A tyrosine on one of the target's strands lay at the heart of the site, offering both an aromatic ring and a hydroxyl group. The target was a DNA repair protein from Pseudomonadota, possibly a single domain of it, and the binder was a nanobody. All structures and outcomes here were predicted computationally rather than measured, and real binding may differ.

Target sequence: MNNVIEINGEKAVIAFDPEIQMLRGEFVGLNGGADFYAESVHALIEEGSKSLTVYLEMCREKGIEPRRKFSGRFNVRLDPDDHAAAVIAAAAAGKSLNEWIVRAIREAAE

Starting nanobody: DVQLVESGGGLVQPGGSLRLSCAASESIAIFNIMAWYRQGPGEQRELVAVIFRNGKTKYADSVKGRFTISRDNAKNMVYLLMSNLRPEDTAVYYCNRYRGEPWGQGTQVTVSS

In silico complex, binder last:
């Protein structure tokens, strides 16, 4: 993904925010708004490191779990036609629906 | 979700001042940007002012030089000091984290002579 960077071991999504005319970063593995803003990429990385530090310290002070936990289990709602197509594709590949979806997710996320 | 309660609105003459307050149900210190928005009659909600955790501020051109946003992270409060008010500042004012939901009820500001 072209808009994902890593700061101090944490992944963040970056985008331009036209309303305030700044670059915006947001950490995606955290339980809260550890977003950060700057006018250049170099400054954005610096602000991301500061924002992460402030966020983690505040979680520690408040007793808040800072990181999201991902169980690996979730539910999706699909159009019935898409659901049927996925079942057929999995069967054609010799995979369970779960295995086929896992592979599709991995490829899409690369 | 953070619950937000806006207060301090009212009826004021042109040129007057008001101080709006926003009380948050939980710590706002984890949010980098807190903001004030407003929605006038028949209009879309618009951004008025933002304040970053580090104290930096930005304002809509229509209020620049007249409004001052501030935040008190220890008290979970955000403020909007409005001065030299004009009839076009008439709106319901809302606070929130920048790009956040849900919205509070807001506080009505009416500027009329």
């Amino acid at each position: 993904m072209n808009n994902v960077i890593e700061i101090n071991g944490e992944k963040a999504v970056i985008a331009f925010d036209p309303e305030i005319q700044m670059l915006r970063g947001e950490f995606v593995g955290l339980n809260g708004g550890a977003d950060f803003y700057a006018e250049s990429v170099h400054a954005l990385i610096e602000e991301g490191s500061k924002s992460l530090t402030v966020y983690l310290e505040m979680c520690r002070e408040k007793g808040i779990e800072p990181r999201r936990k991902f169980s690996g289990r979730f539910n999706v709602r699909l159009d019935p036609d898409d659901h049927a197509a996925a079942v057929i594709a999995a069967a054609a590949a010799g995979k369970s629906l779960n295995e086929w979806i896992v592979r599709a997710i991995r490829e899409a996320a690369e | 979700d953070v619950q937000l309660v806006e207060s301090g609105g009212g009826l004021v003459q042109p040129g007057g001042s008001l101080r709006l307050s926003c009380a948050a149900s939980e710590s706002i210190a984890i949010f980098n940007i807190m903001a004030w928005y407003r929605q006038g009659p028949g209009e879309q909600r618009e951004l008025v002012a933002v304040i970053f955790r580090n104290g930096k501020t930005k304002y809509a051109d229509s209020v620049k030089g007249r409004f001052t946003i501030s935040r008190d992270n220890a008290k979970n409060m955000v403020y909007l000091l409005m001065s030299n008010l004009r009839p076009e500042d008439t709106a319901v004012y809302y606070c929130n984290r920048y790009r956040g939901e849900p919205w509070g009820q807001g506080t009505q500001v009416t500027v009329s002579s």

Residues were numbered sequentially along each chain, without an antibody scheme. The target's Tyr37 met the starting binder's Asn32 and Ile33 in CDR1, Phe52 in CDR2 and Tyr98 in CDR3. Each trial was made on the running best and compared with it.

In the first trial, asparagine 32 to histidine, lysine 58 to tyrosine and tyrosine 98 to serine together weakened the binder's predicted hold. His32 reached the target's Phe36 and Glu47, but Tyr58 lost the lysine's hydrogen bond to the backbone of target Ile20. Ser98 gave up the tyrosine's hydrogen bonds to target Asp17 and Glu19. These losses plausibly outweighed the gains, though no mutation was isolated.

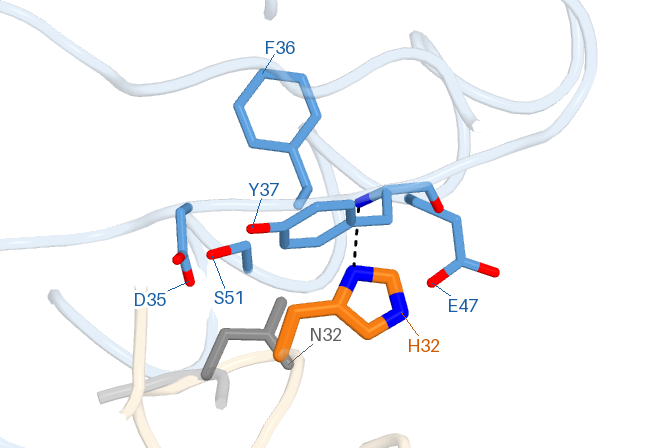
Asparagine 32 to histidine near target Asp35, Phe36, Tyr37 and Glu47, with the old side chain gray, the new one orange and target residues blue. Only one of the repeated predictions is pictured each time, with dashes for its possible hydrogen bonds; the text follows the consensus of the predictions, so the two can differ.

For binding, the tyrosine 98 to isoleucine variant was predicted to be impaired. The tyrosine had hydrogen-bonded to the target's Asp17 and Glu19 while lying against Ile20 and Tyr37. Isoleucine, shorter and lacking a hydroxyl, kept only Tyr37, suggesting that this acidic patch needed both reach and a hydrogen-bond donor.

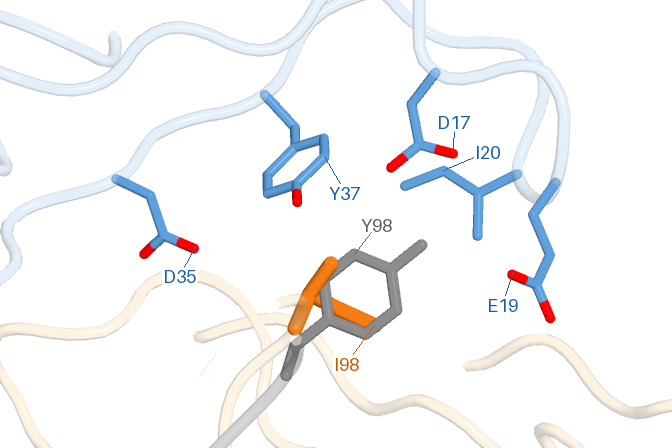
Tyrosine 98 to isoleucine beside target Asp17, Glu19, Ile20 and Tyr37.

Against the running best, a variant combining phenylalanine 31 to tyrosine, asparagine 32 to serine and phenylalanine 52 to leucine won on predicted affinity. Ser32 exchanged the asparagine's contacts with target Asp35 for hydrogen bonds to Glu47 and the Tyr37 backbone, and rested against Phe36. Leu52 kept target Met22, while Tyr31 made no lasting contact. The binder's Arg53 and Arg99 also gained salt bridges to target Glu47 and Glu19, respectively. The credit could not be divided, and all three mutations were carried forward.

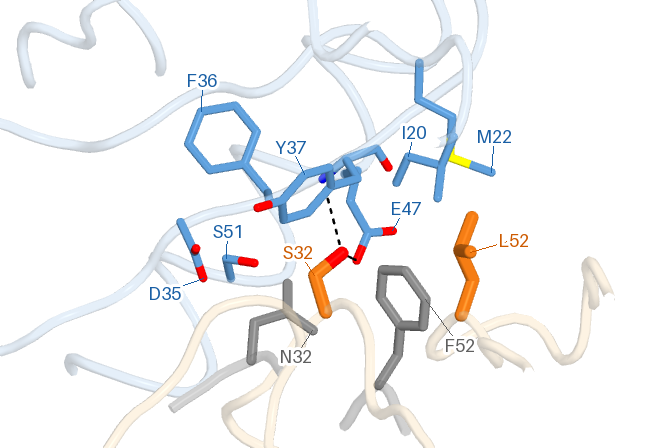
Asparagine 32 to serine and phenylalanine 52 to leucine among target Met22, Phe36, Tyr37 and Glu47.

With threonine 57 to alanine, in CDR2, the computed affinity rose. Neither side chain touched the target consistently, so direct contacts did not explain the gain. The binder's Arg53 newly leaned on target Lys50, perhaps through a small adjustment of the loop. Ala57 was kept.

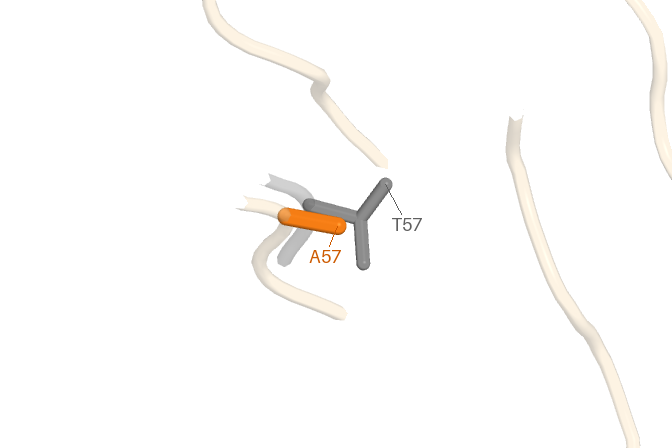
Threonine 57 to alanine, with no target residue near enough to draw.

If serine 32 to glutamate were made, the prediction indicated, binding would probably be compromised. The serine's hydrogen bonds disappeared, and a negative charge now sat beside the target's Glu47. The binder's Arg53 lost its salt bridge to that same residue, so repulsion may have disturbed the neighboring loop too.

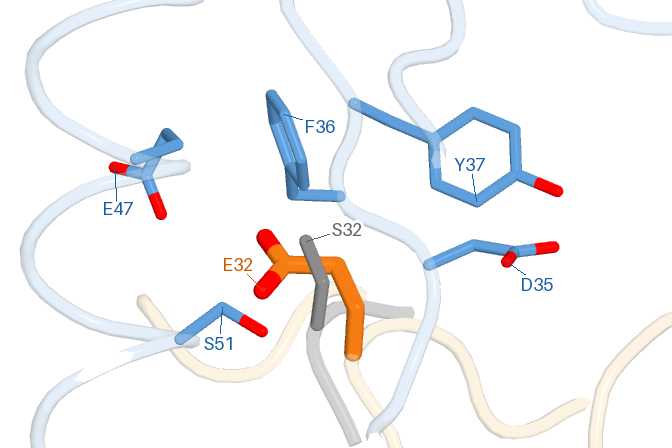
Serine 32 to glutamate near target Phe36, Tyr37 and Glu47.

The binder was next altered by alanine 29 to isoleucine, in CDR1, which loosened its modelled grip. Alanine had only grazed the target's Val54, and isoleucine found no steady partner. Hydrogen bonds from binder Ser32 to target Glu47 and from binder Arg53 to target Ser51 were lost, suggesting that the branched side chain unsettled the loops.

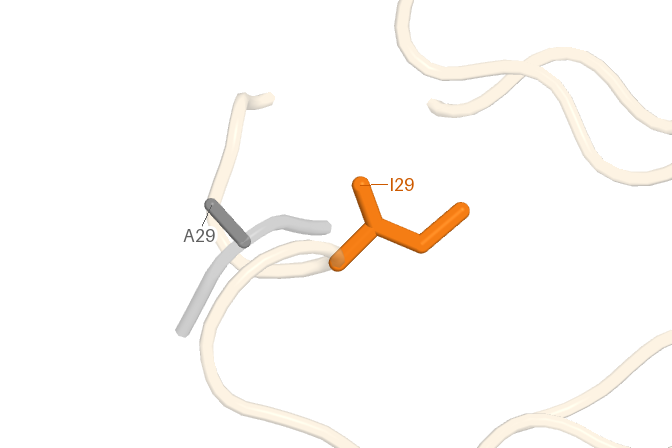
Alanine 29 to isoleucine, with the old binder laid onto the new pose and no target residue near enough to draw.

In the variant carrying serine 32 to lysine, arginine 53 to tryptophan and tyrosine 98 to asparagine, the expected hold was far weaker. The earlier side chains had all made polar contacts with the target, Ser32 and Arg53 at Glu47, and Tyr98 at Asp17 and Glu19. The variant could not be placed on the target with confidence, so its contacts remained unknown and no single mutation could be blamed.

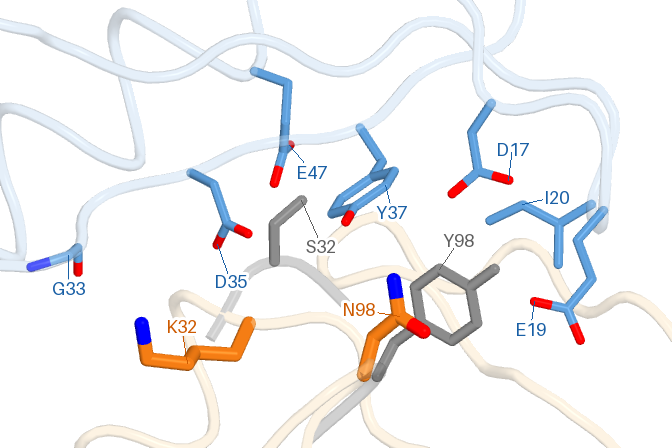
Serine 32 to lysine and tyrosine 98 to asparagine, laid onto the earlier design's pose near target Asp17, Glu19, Tyr37 and Glu47.

Binding of the tyrosine 98 to tryptophan variant was predicted to be severely impaired. Tryptophan still lay against the target's Ile20 and Tyr37 and hydrogen-bonded to Asp17, but no longer bonded to Glu19. An aromatic ring alone seemed insufficient: the bulkier indole probably could not place its donor as tyrosine placed its hydroxyl.

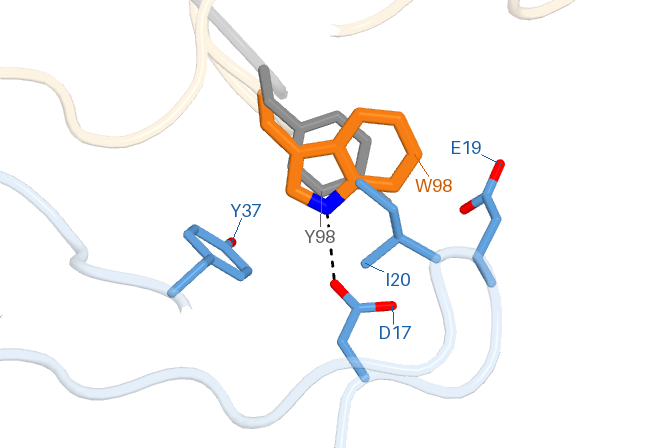
Tyrosine 98 to tryptophan beside target Asp17, Glu19, Ile20 and Tyr37.

Against the running best, the combination of isoleucine 30 to valine, serine 32 to aspartate and arginine 53 to isoleucine lost heavily on predicted affinity. Val30 preserved the contact with target Val54. Asp32 kept the bond to the target's Tyr37 backbone but brought a like charge to Glu47, while Ile53 forfeited the salt bridge there and the hydrogen bond to Ser51. The changes around Glu47 were the likelier cause.

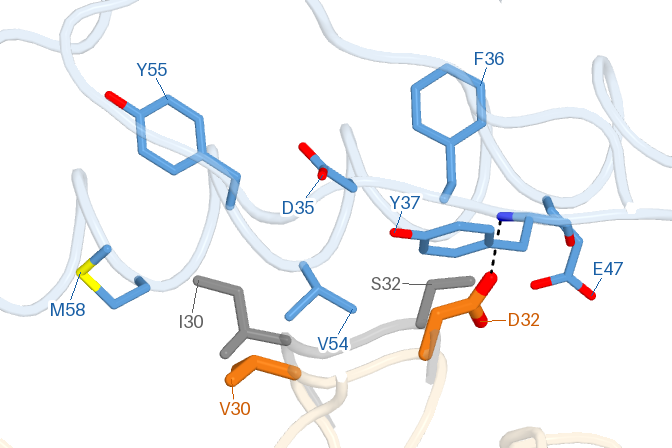
Serine 32 to aspartate and isoleucine 30 to valine near target Tyr37, Glu47 and Val54.

With serine 32 to leucine, arginine 53 to glycine and lysine 58 to arginine, the computed affinity fell sharply. Neither Leu32 nor Gly53 engaged the target's Glu47, and the binder shifted position. Arg58 retained the lysine's salt bridge to target Glu39, but lost its contact with Met22 and its bonds to the Ile20 and Gln21 backbone. Those losses could have followed from the shift rather than from arginine itself.

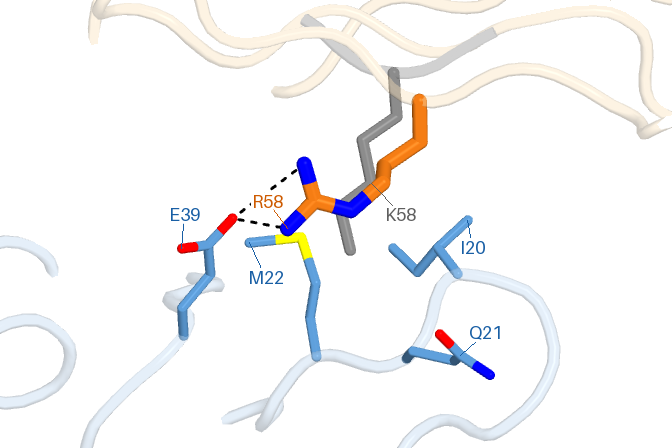
Lysine 58 to arginine beside target Ile20, Gln21, Met22 and Glu39.

If isoleucine 33 to leucine were made, binding would be expected to improve. Isoleucine had touched only the target's Tyr37, whereas leucine also reached Met22. Moving the branch point outward apparently fitted this hydrophobic surface better without adding mass. Leu33 joined the running best.

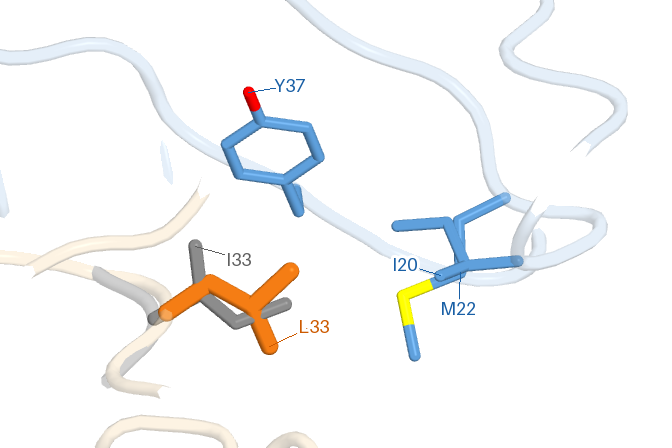
Isoleucine 33 to leucine near target Ile20, Met22 and Tyr37.

Altering the binder by alanine 29 to glycine left its modelled grip about as it was. Both residues merely brushed the target's Val54. Given the isoleucine result, the position seemed to tolerate small residues while contributing little itself. Alanine was retained.

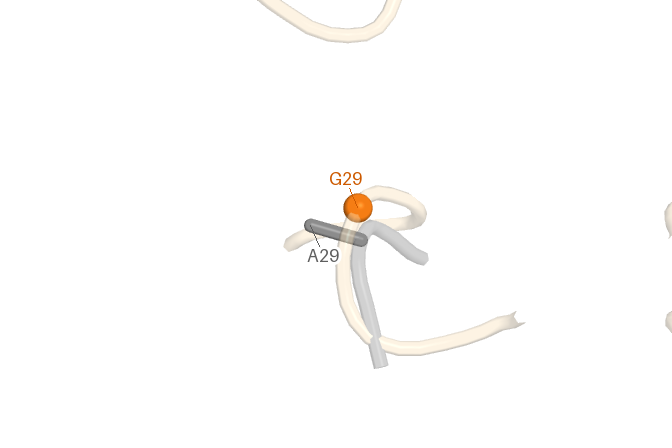
Alanine 29 to glycine, with no target residue near enough to draw.

In the variant with serine 32 to leucine, alanine 57 to threonine and glutamate 101 to threonine, the predicted hold was much weaker. Leu32 touched the target's Phe36 but could not reproduce the serine's hydrogen bonds, and binder Leu33 lost target Met22. Position 57, and position 101 in CDR3, made no steady contact before or after. The lost bonds probably mattered, although undoing the earlier gain at 57 may have contributed.

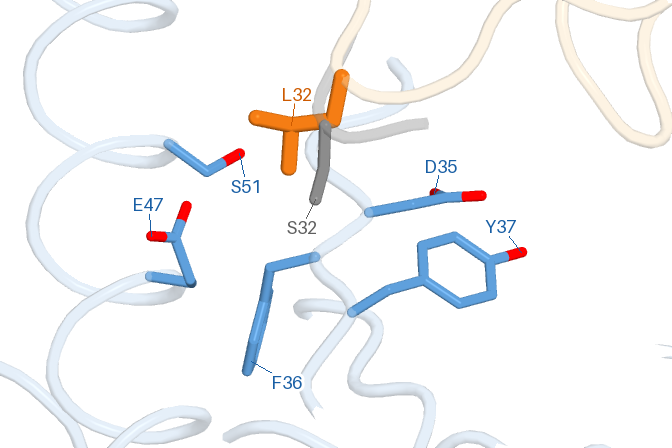
Serine 32 to leucine near target Phe36, Tyr37 and Glu47.

The variant combining serine 32 to aspartate, leucine 52 to proline and tyrosine 98 to tryptophan was computed to be greatly impaired in binding. Asp32 again faced the like charge of target Glu47, Pro52 abandoned the leucine's contacts with target Met22 and Tyr37, and Trp98 lacked the bond to target Glu19. Tryptophan had been costly alone, but each mutation's share here was unresolved.

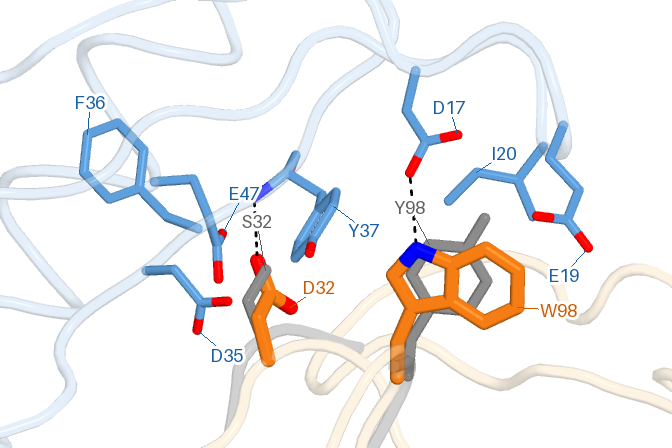
Serine 32 to aspartate and tyrosine 98 to tryptophan among target Asp17, Glu19, Tyr37 and Glu47.

Against the running best, the arginine 53 to lysine variant lost by a wide margin on predicted affinity. Lysine kept the salt bridge to the target's Glu47, but not the close packing against it or the hydrogen bond to Ser51. The bridge from binder Glu26 to target Lys62 also vanished. Charge alone was apparently inadequate, perhaps because only arginine's broad guanidinium group could serve both Glu47 and Ser51.

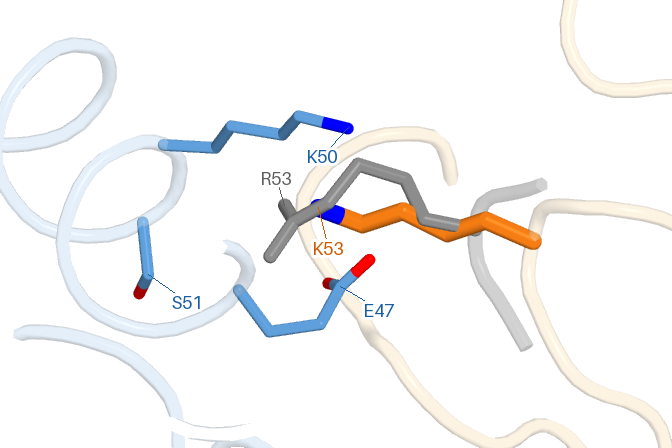
Arginine 53 to lysine beside target Glu47, Lys50 and Ser51.

With arginine 53 to glutamate, the expected affinity dropped steeply. The salt bridge to the target's Glu47 gave way to a pairing of like charges, and the bond to Ser51 was lost. A new contact between binder Lys56 and target Glu39 evidently did not compensate.

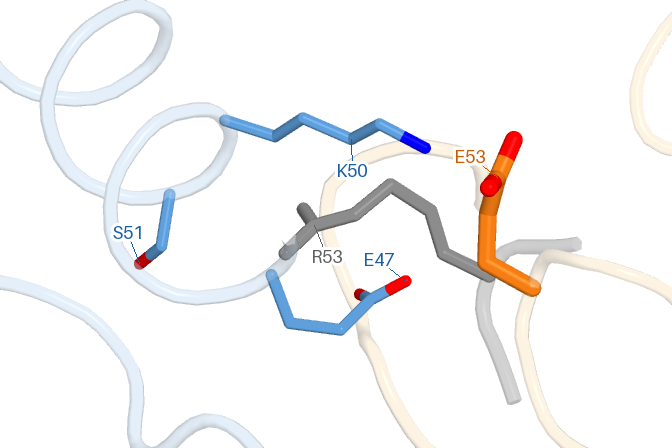
Arginine 53 to glutamate beside target Glu47, Lys50 and Ser51.

The best design overall came from the eleventh trial and differed from the start by Tyr31, Ser32, Leu33, Leu52 and Ala57. It was predicted to bind far better than the starting nanobody, with moderate confidence in the modelled interface.

Final nanobody: DVQLVESGGGLVQPGGSLRLSCAASESIAIYSLMAWYRQGPGEQRELVAVILRNGKAKYADSVKGRFTISRDNAKNMVYLLMSNLRPEDTAVYYCNRYRGEPWGQGTQVTVSS

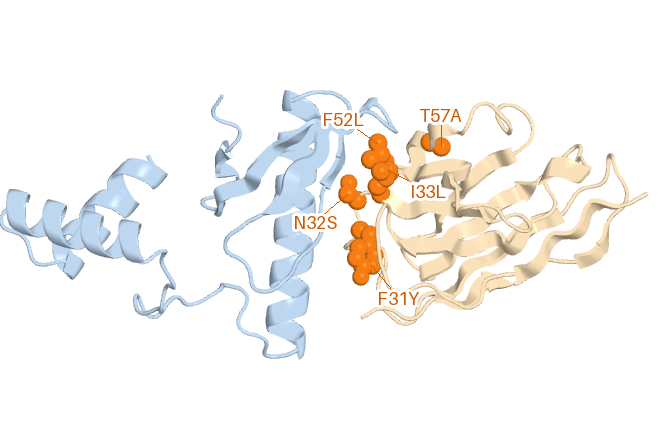
The whole final complex, with the target pale blue, the binder pale orange and side chains that differ from the start as orange spheres.

Taken together, the predictions favored a hydrophobic center flanked by well-placed hydrogen-bond donors and positive charges. At the center, the binder's Leu33 and Leu52 covered the target's Met22 and Tyr37, although Leu52 was never tested alone. On one flank, target Glu47 was best served by a small, neutral donor at binder position 32 and by arginine at 53, which also reached target Ser51. On the other, target Asp17 and Glu19 paired with tyrosine at binder position 98, supported by Arg99. The binder's Lys58 added bonds to the target's backbone and Glu39, and small residues suited binder positions 29 and 57. The predictions argued against acidic side chains at 32 or 53, added bulk at 29, and even the seemingly conservative replacement of Arg53 by lysine or Tyr98 by tryptophan.